Student: The target is a MoaD family protein from Archaeoglobi: MPRVKIKLFANLREIAGVKEDFVEAETLEEALREIIKKYPALEEKIFPDGELNKSLNIMVNGIHSELQKELREGDEIAIFPPVAGG

The starting design is an antibody Fv, numbered sequentially along each chain: VH: QVQLVESGGGVVQPGRSLRLSCASSGFTFSSYDMHWVRQPPGKGLEWVAFIFANGRHQYYSDSVKGRFTISRDNSKNTVYLQMNSLRAEDTALYYCAREDENYGFTEVLDYWGQGTLVTVSS VL: EIVLTQSPSSLSASVQDRVTITCRASQVINFQLAWFQQKPGKAPKLLIYANSNLQSGVPSRFRGSGSGTDFTLTISSLQPEDFATYYCQQEHNSLYTFGGGTKVDIK

Here is the predicted structure of the unmutated complex.
């Protein structure tokens, strides 16, 4: 299982109470579900009503990525809301 | 024209308390995490604490955990450091710093105040 | 806790010399290393963020490089205003640490 870092930005970090954490996951979707297991309050922001919040920006190593993106050891995932004004 | 102005430093005896303030202007204070960083005279920089923009979460270095409390009042654009049970090793210039957040995943202290001196001596 | 070890602790150099300062981390850090300049009696000033990005308004003679555990700040042509102490800084798991500093003096 690749060990990856998830960095949380803006209101997501405020909801979780941390700026980052590590999870073991093989895909981007699995990583998102693993971080939600650690910080359940993130679920309503990431998967409202069970579906990915399309307003979030999700990057793997600085590249916008789809849920099926396969992860590698040491990958960094960034999750942040839409950029408004800068 | 970001400005951070620390105040509240002084000379105190060991075991006493002191409260520092950092008044800010020139930016949307409630959108930024804020830090305290200290520097003992003639020595290097030591991170002390930070508080999330919304004020709900705080982190502390091990050297101050349990004795210091960081807080903020977003209506007054001010961050505070309550320092209890002061020790001689807490003697330092205390800086307030703003943490910038940008798309490159950098969490850097981009603006600093001039510091307020705390001297703990008997 | 990640310990940042800077070397050298101090150095002397002449104007226009190339100066190199190193920062070694006790464990791997990816792209969260920053460099600060501090002149006597002044607050620290950010020079480099995310290992190698130059902060706005900082002269191009400053360059950051490195990854993993080994990082370098280079001043390609030292100027009189570059007398200062330089600190590296990192963040890991919401905890911040600074290196011990490197003092640069002119001969």

How does it sit on the target?

Tutor: The predictions find no reliable placement for it. Every structure and effect we discuss is computed, and none rests on a binding measurement.

Student: Does changing light glutamine 32 to histidine leave the predicted affinity intact?

Tutor: Predicted affinity actually increases, and this becomes the working design. The antibody now takes a definite pose, with His32, in the first light-chain loop, lying against target Lys7 and Glu76 and hydrogen bonding to the latter. A mostly neutral, polar ring plausibly suits a spot beside two opposite charges.

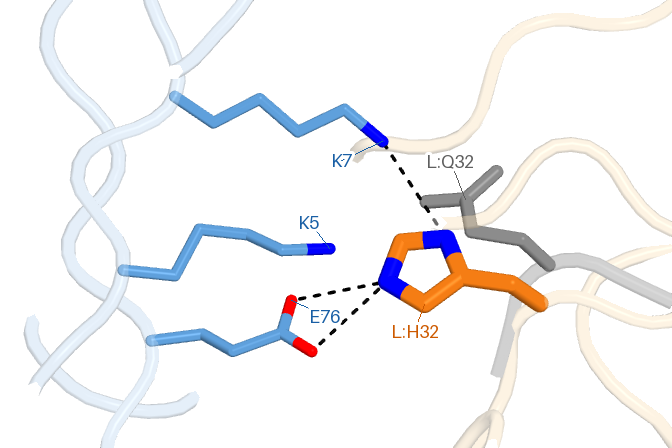
Light glutamine 32 to histidine, with the old side chain gray, the new one orange, and target Lys5, Lys7 and Glu76 blue. In every panel, a dashed line is a polar contact in that particular model; the description keeps to bonds found in a majority of the models.

Student: What's the effect of heavy glutamate 101 to tyrosine with heavy tyrosine 103 to leucine?

Tutor: Positive for predicted binding, so both changes, in the third heavy-chain loop, are kept. Heavy Glu101 touched target Phe9, hydrogen bonded to the Ala10 backbone and formed a salt bridge with Arg13; the tyrosine simply rests on Ala10. Heavy position 103 makes no lasting contact either way. Elsewhere, contacts form with target Val83 and Asn61 while others go, so the fit may be shifting, but neither change can take sole credit.

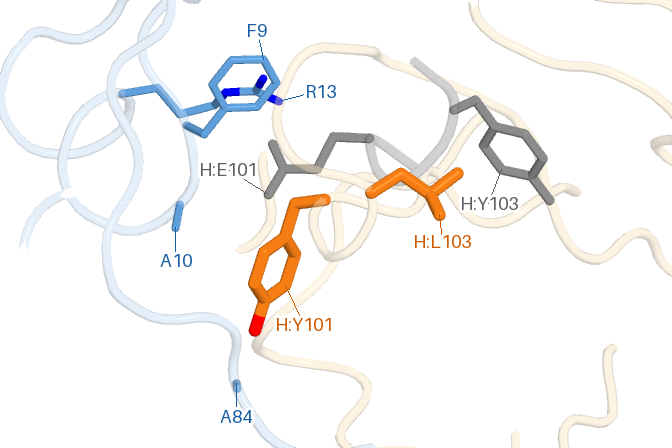
Heavy glutamate 101 to tyrosine and tyrosine 103 to leucine, with target Phe9, Ala10, Arg13 and Ala84.

Student: Say whether light histidine 32 to aspartate raises predicted binding.

Tutor: It doesn't; it lowers it, and histidine stays. Aspartate forms a salt bridge with target Lys7, but puts a negative charge near target Glu76, the histidine's hydrogen-bond partner. Two hydrogen bonds elsewhere also disappear. The repulsion probably outweighs the new pairing.

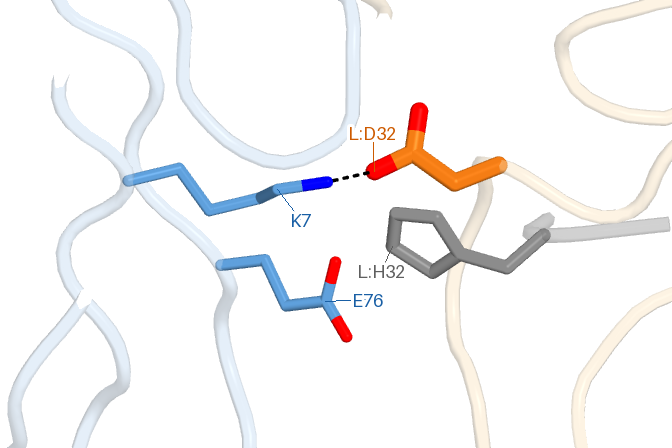
Light histidine 32 to aspartate, with target Lys7 and Glu76.

Student: Take heavy phenylalanine 50 to valine, tyrosine 59 to tryptophan and phenylalanine 105 to leucine. Do they undermine what the working design does well?

Tutor: Yes, they undermine its predicted binding and are dropped. In the second heavy-chain loop, Val50 loses the ring's contact with target Lys19, and Trp59 loses a faint touch on target Gly17 and Val18. Heavy Phe105 lay against target Met59 and Gly62, whereas leucine only grazes Phe9 and Gly62. Thinner packing is the likely cost, though the changes can't be separated.

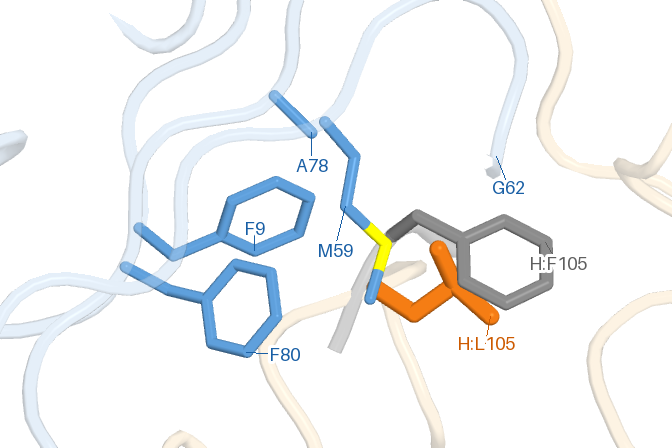
Heavy phenylalanine 105 to leucine, with target Phe9, Met59, Gly62, Ala78 and Phe80.

Student: Does combining heavy aspartate 33 to glycine, phenylalanine 105 to leucine and glutamate 107 to lysine improve binding, or is it a liability?

Tutor: It's a severe predicted liability, and the working design stands. The variant has no dependable pose. Asp33, in the first heavy-chain loop, paired with target Arg13 and Lys19, and heavy Glu107 with target Lys7 and Arg13. Removing one acid and reversing the other probably spoils the match to this positive patch, and the leucine may add to the damage.

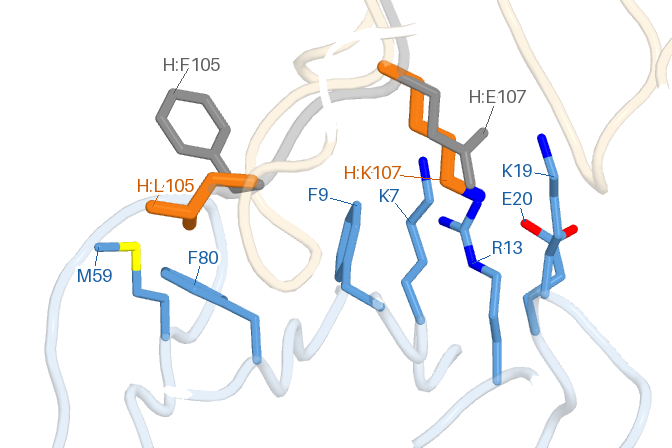
Heavy glutamate 107 to lysine and phenylalanine 105 to leucine, laid onto the earlier pose, with target residues including Lys7, Phe9, Arg13 and Met59.

Student: Does light histidine 32 to arginine leave affinity intact?

Tutor: No, predicted affinity drops sharply, so histidine remains. With no trustworthy pose, there are no new contacts to read. A long, positive side chain might crowd the histidine's spot or repel target Lys7. Both charges have now fared worse here than the ring.

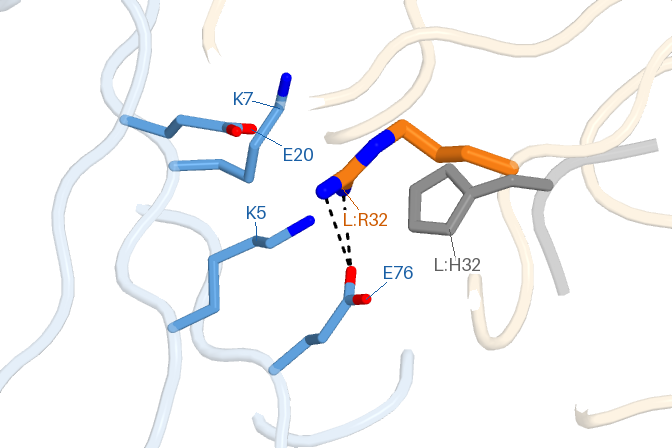
Light histidine 32 to arginine, with target Lys5, Lys7, Glu20 and Glu76.

Student: What's the effect, of heavy phenylalanine 50 to aspartate, light asparagine 93 to histidine and light serine 94 to alanine?

Tutor: Neutral, as predicted binding goes, and none is kept. Heavy Asp50 replaces packing against target Lys19 with a salt bridge. In the third light-chain loop, the new residues give up hydrogen bonds to target Lys5 and Glu20 for glancing contacts. The gain and losses may cancel.

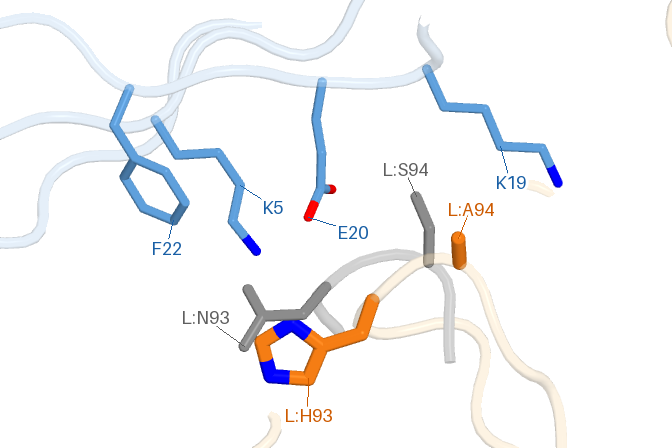
Light asparagine 93 to histidine and serine 94 to alanine, with target Lys5, Lys19, Glu20 and Phe22.

Student: Say whether heavy aspartate 33 to glutamate, aspartate 100 to valine and phenylalanine 105 to glycine together raise predicted binding.

Tutor: They do, by a lot, and all three join the working design. Heavy Glu33 keeps the salt bridge to target Arg13, though here not to Lys19. Heavy position 100 has no stable contact before or after. Heavy Gly105 merely skims the target's strands around Phe9 and Phe80, while heavy Tyr101 gains target Phe80 and Val83, and heavy Leu103 also reaches Val83 as heavy Asn102 leaves it. Removing the ring may let the loop settle, but this variant doesn't isolate that.

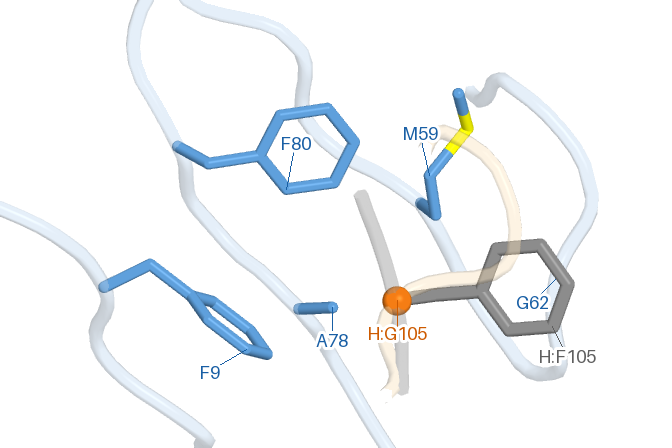
Heavy phenylalanine 105 to glycine, with target Phe9, Met59, Gly62, Ala78 and Phe80.

Student: Do heavy phenylalanine 52 to tyrosine, histidine 57 to lysine and glutamate 107 to aspartate undermine the working design?

Tutor: Yes, predicted binding suffers badly, and they are set aside. Heavy Phe52 spanned target Arg13 and Glu14 on the helix and Gly17, Val18 and Lys19 in the following loop; tyrosine retains only Arg13. Heavy Asp107 keeps its salt bridges but loses target Phe9, and heavy Lys57 trades packing on target Gly17 for a hydrogen bond to its backbone. The added hydroxyl or the shorter acid may disturb a close fit.

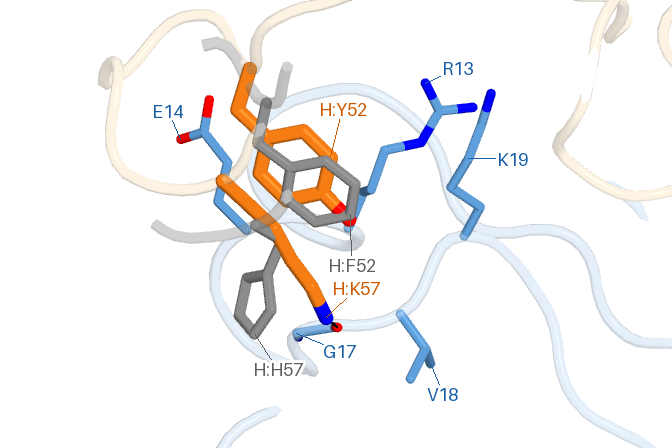
Heavy phenylalanine 52 to tyrosine and histidine 57 to lysine, with target Arg13, Glu14, Gly17, Val18 and Lys19.

Student: Does heavy histidine 57 to lysine alone improve binding, or is it a liability?

Tutor: Neither; it's predicted to be neutral and isn't adopted. Contact with target Gly17 loosens, and target Lys19 gains heavy Tyr59 as a neighbour while losing a salt bridge to heavy Glu99. This suggests the previous loss came mainly from heavy position 52, 107 or both.

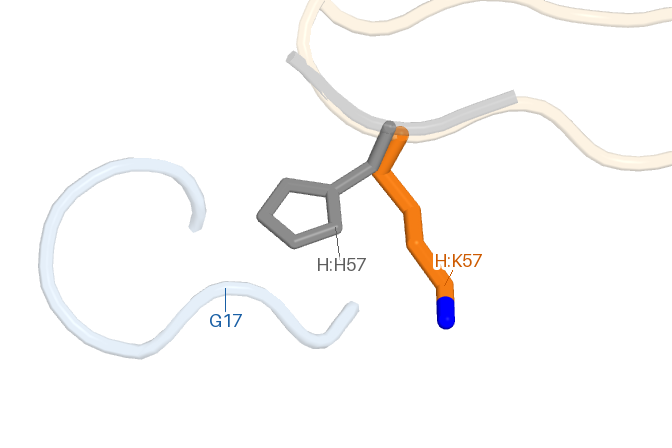
Heavy histidine 57 to lysine, with target Gly17.

Student: Does heavy glycine 104 to leucine leave affinity intact?

Tutor: Modelled affinity actually rises, and the leucine is carried forward. Both residues only brush target Gly62, and heavy Tyr101 and Leu103 lose touch with target Val83, so the contacts don't explain the gain.

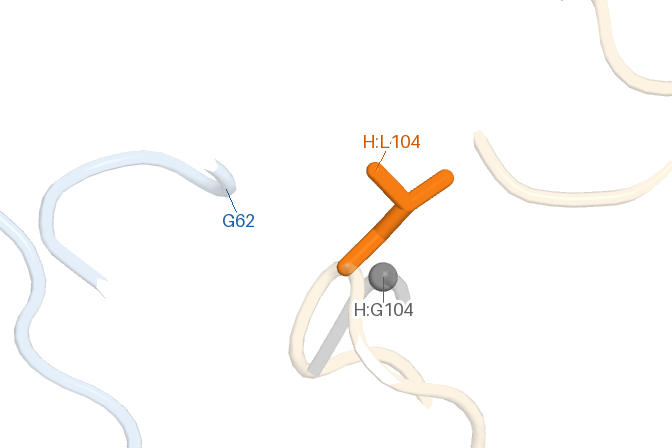
Heavy glycine 104 to leucine, with target Gly62.

Student: What does heavy glycine 105 to phenylalanine do to binding?

Tutor: Negative is the prediction, so glycine stays. Either residue hydrogen bonds to target Lys7 through its backbone, and the ring adds contacts with target Phe9, Met59, Ala78 and Phe80. Yet heavy Tyr101 comes away from target Ala10 and Phe80, and heavy Asn54 loses its backbone hydrogen bond to target Glu14. Bulk here seems to gain local packing at the expense of the wider interface.

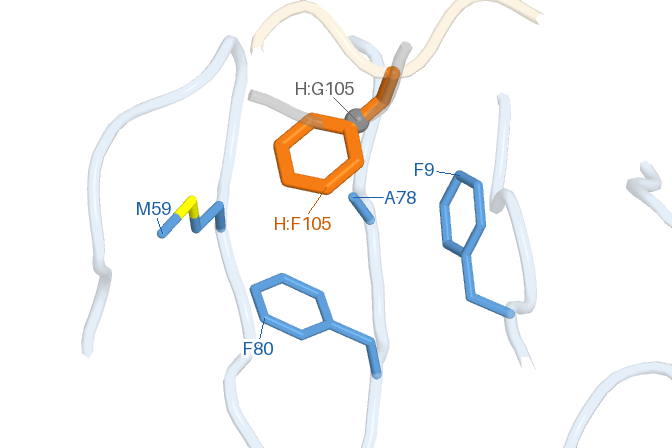
Heavy glycine 105 to phenylalanine, with target Phe9, Met59, Ala78 and Phe80.

Student: Say whether heavy phenylalanine 50 to leucine raises binding.

Tutor: It doesn't; predicted binding is flat, and phenylalanine is retained. Both lie against target Lys19, so an aromatic ring appears unnecessary. Leucine reaches a partner that the shorter valine missed earlier.

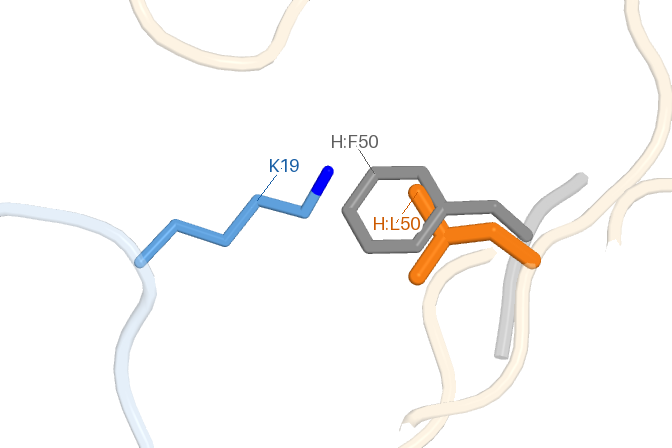
Heavy phenylalanine 50 to leucine, with target Lys19.

Student: Do heavy leucine 104 to arginine and light asparagine 93 to serine undermine the working design?

Tutor: No, the variant keeps pace in predicted binding, though it isn't taken up. Heavy Arg104 only skirts target Asn61 and Gly62, and light Ser93 drops the hydrogen bond to target Lys5. Among other shifts, heavy Tyr101 picks up target Pro81 and Pro82, which may offset the losses.

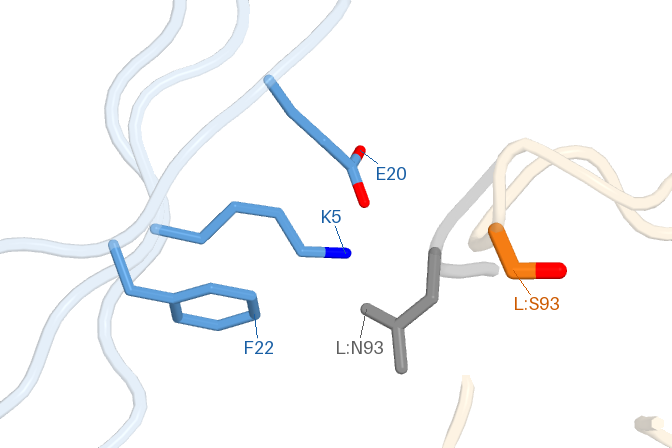
Light asparagine 93 to serine, with target Lys5, Glu20 and Phe22.

Student: Does heavy asparagine 54 to lysine improve binding, or is it a liability?

Tutor: Neither; the computed effect is neutral, and asparagine stays. Both rest against target Glu14 and hydrogen bond to it through their backbone, which may be why the side chain matters little. An extra backbone bond from heavy Ala53 to that glutamate brings no clear benefit.

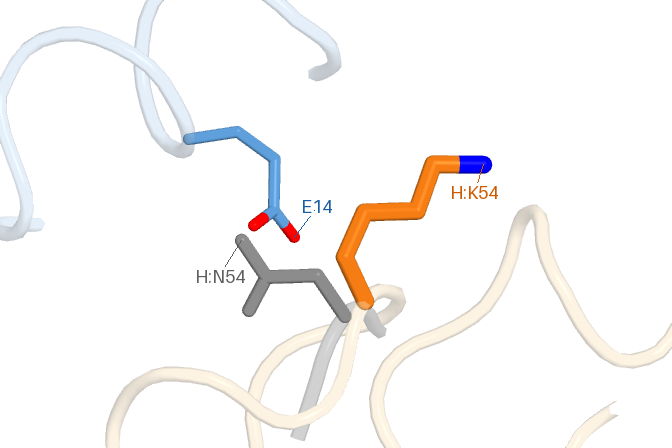
Heavy asparagine 54 to lysine, with target Glu14.

Student: Which design is best overall?

Tutor: The one carrying light His32 and heavy Glu33, Val100, Tyr101, Leu103, Leu104 and Gly105. It has a confidently modelled interface and is predicted to bind far better than the start.

Its sequence is: VH: QVQLVESGGGVVQPGRSLRLSCASSGFTFSSYEMHWVRQPPGKGLEWVAFIFANGRHQYYSDSVKGRFTISRDNSKNTVYLQMNSLRAEDTALYYCAREVYNLLGTEVLDYWGQGTLVTVSS VL: EIVLTQSPSSLSASVQDRVTITCRASQVINFHLAWFQQKPGKAPKLLIYANSNLQSGVPSRFRGSGSGTDFTLTISSLQPEDFATYYCQQEHNSLYTFGGGTKVDIK

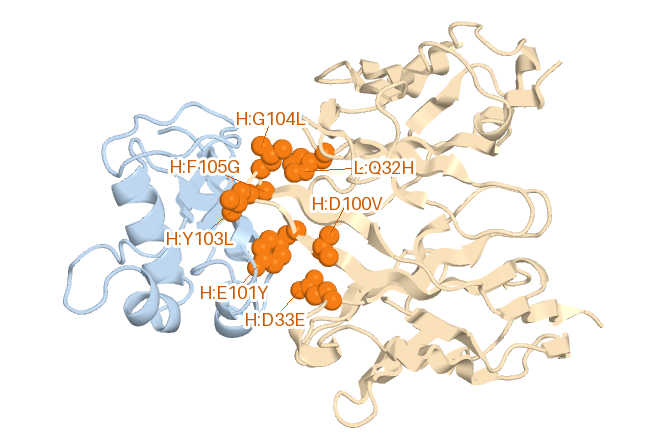
The whole final complex, with the target pale blue, the binder pale orange and side chains that differ from the start as orange spheres.

Student: What does this target want from a binder?

Tutor: The predictions favor acids facing target Lys7, Arg13 and Lys19, supplied by heavy Glu33, Glu99 and Glu107 and light Glu91. Around them they favor aromatic and nonpolar packing: heavy Phe52 across the target's helix and adjoining loop, and heavy Tyr101 and Leu103 around target Phe80. They prefer histidine at light 32, beside target Glu76, glycine at heavy 105, and leucine over glycine at heavy 104. Heavy 50, 54 and 57 tolerate some substitution.

They disfavor either charge at light 32 and a bulky ring at heavy 105. Judging only from combined changes, they also warn against stripping the acids from heavy 33 and 107, or pairing tyrosine at heavy 52 with a shorter acid at heavy 107.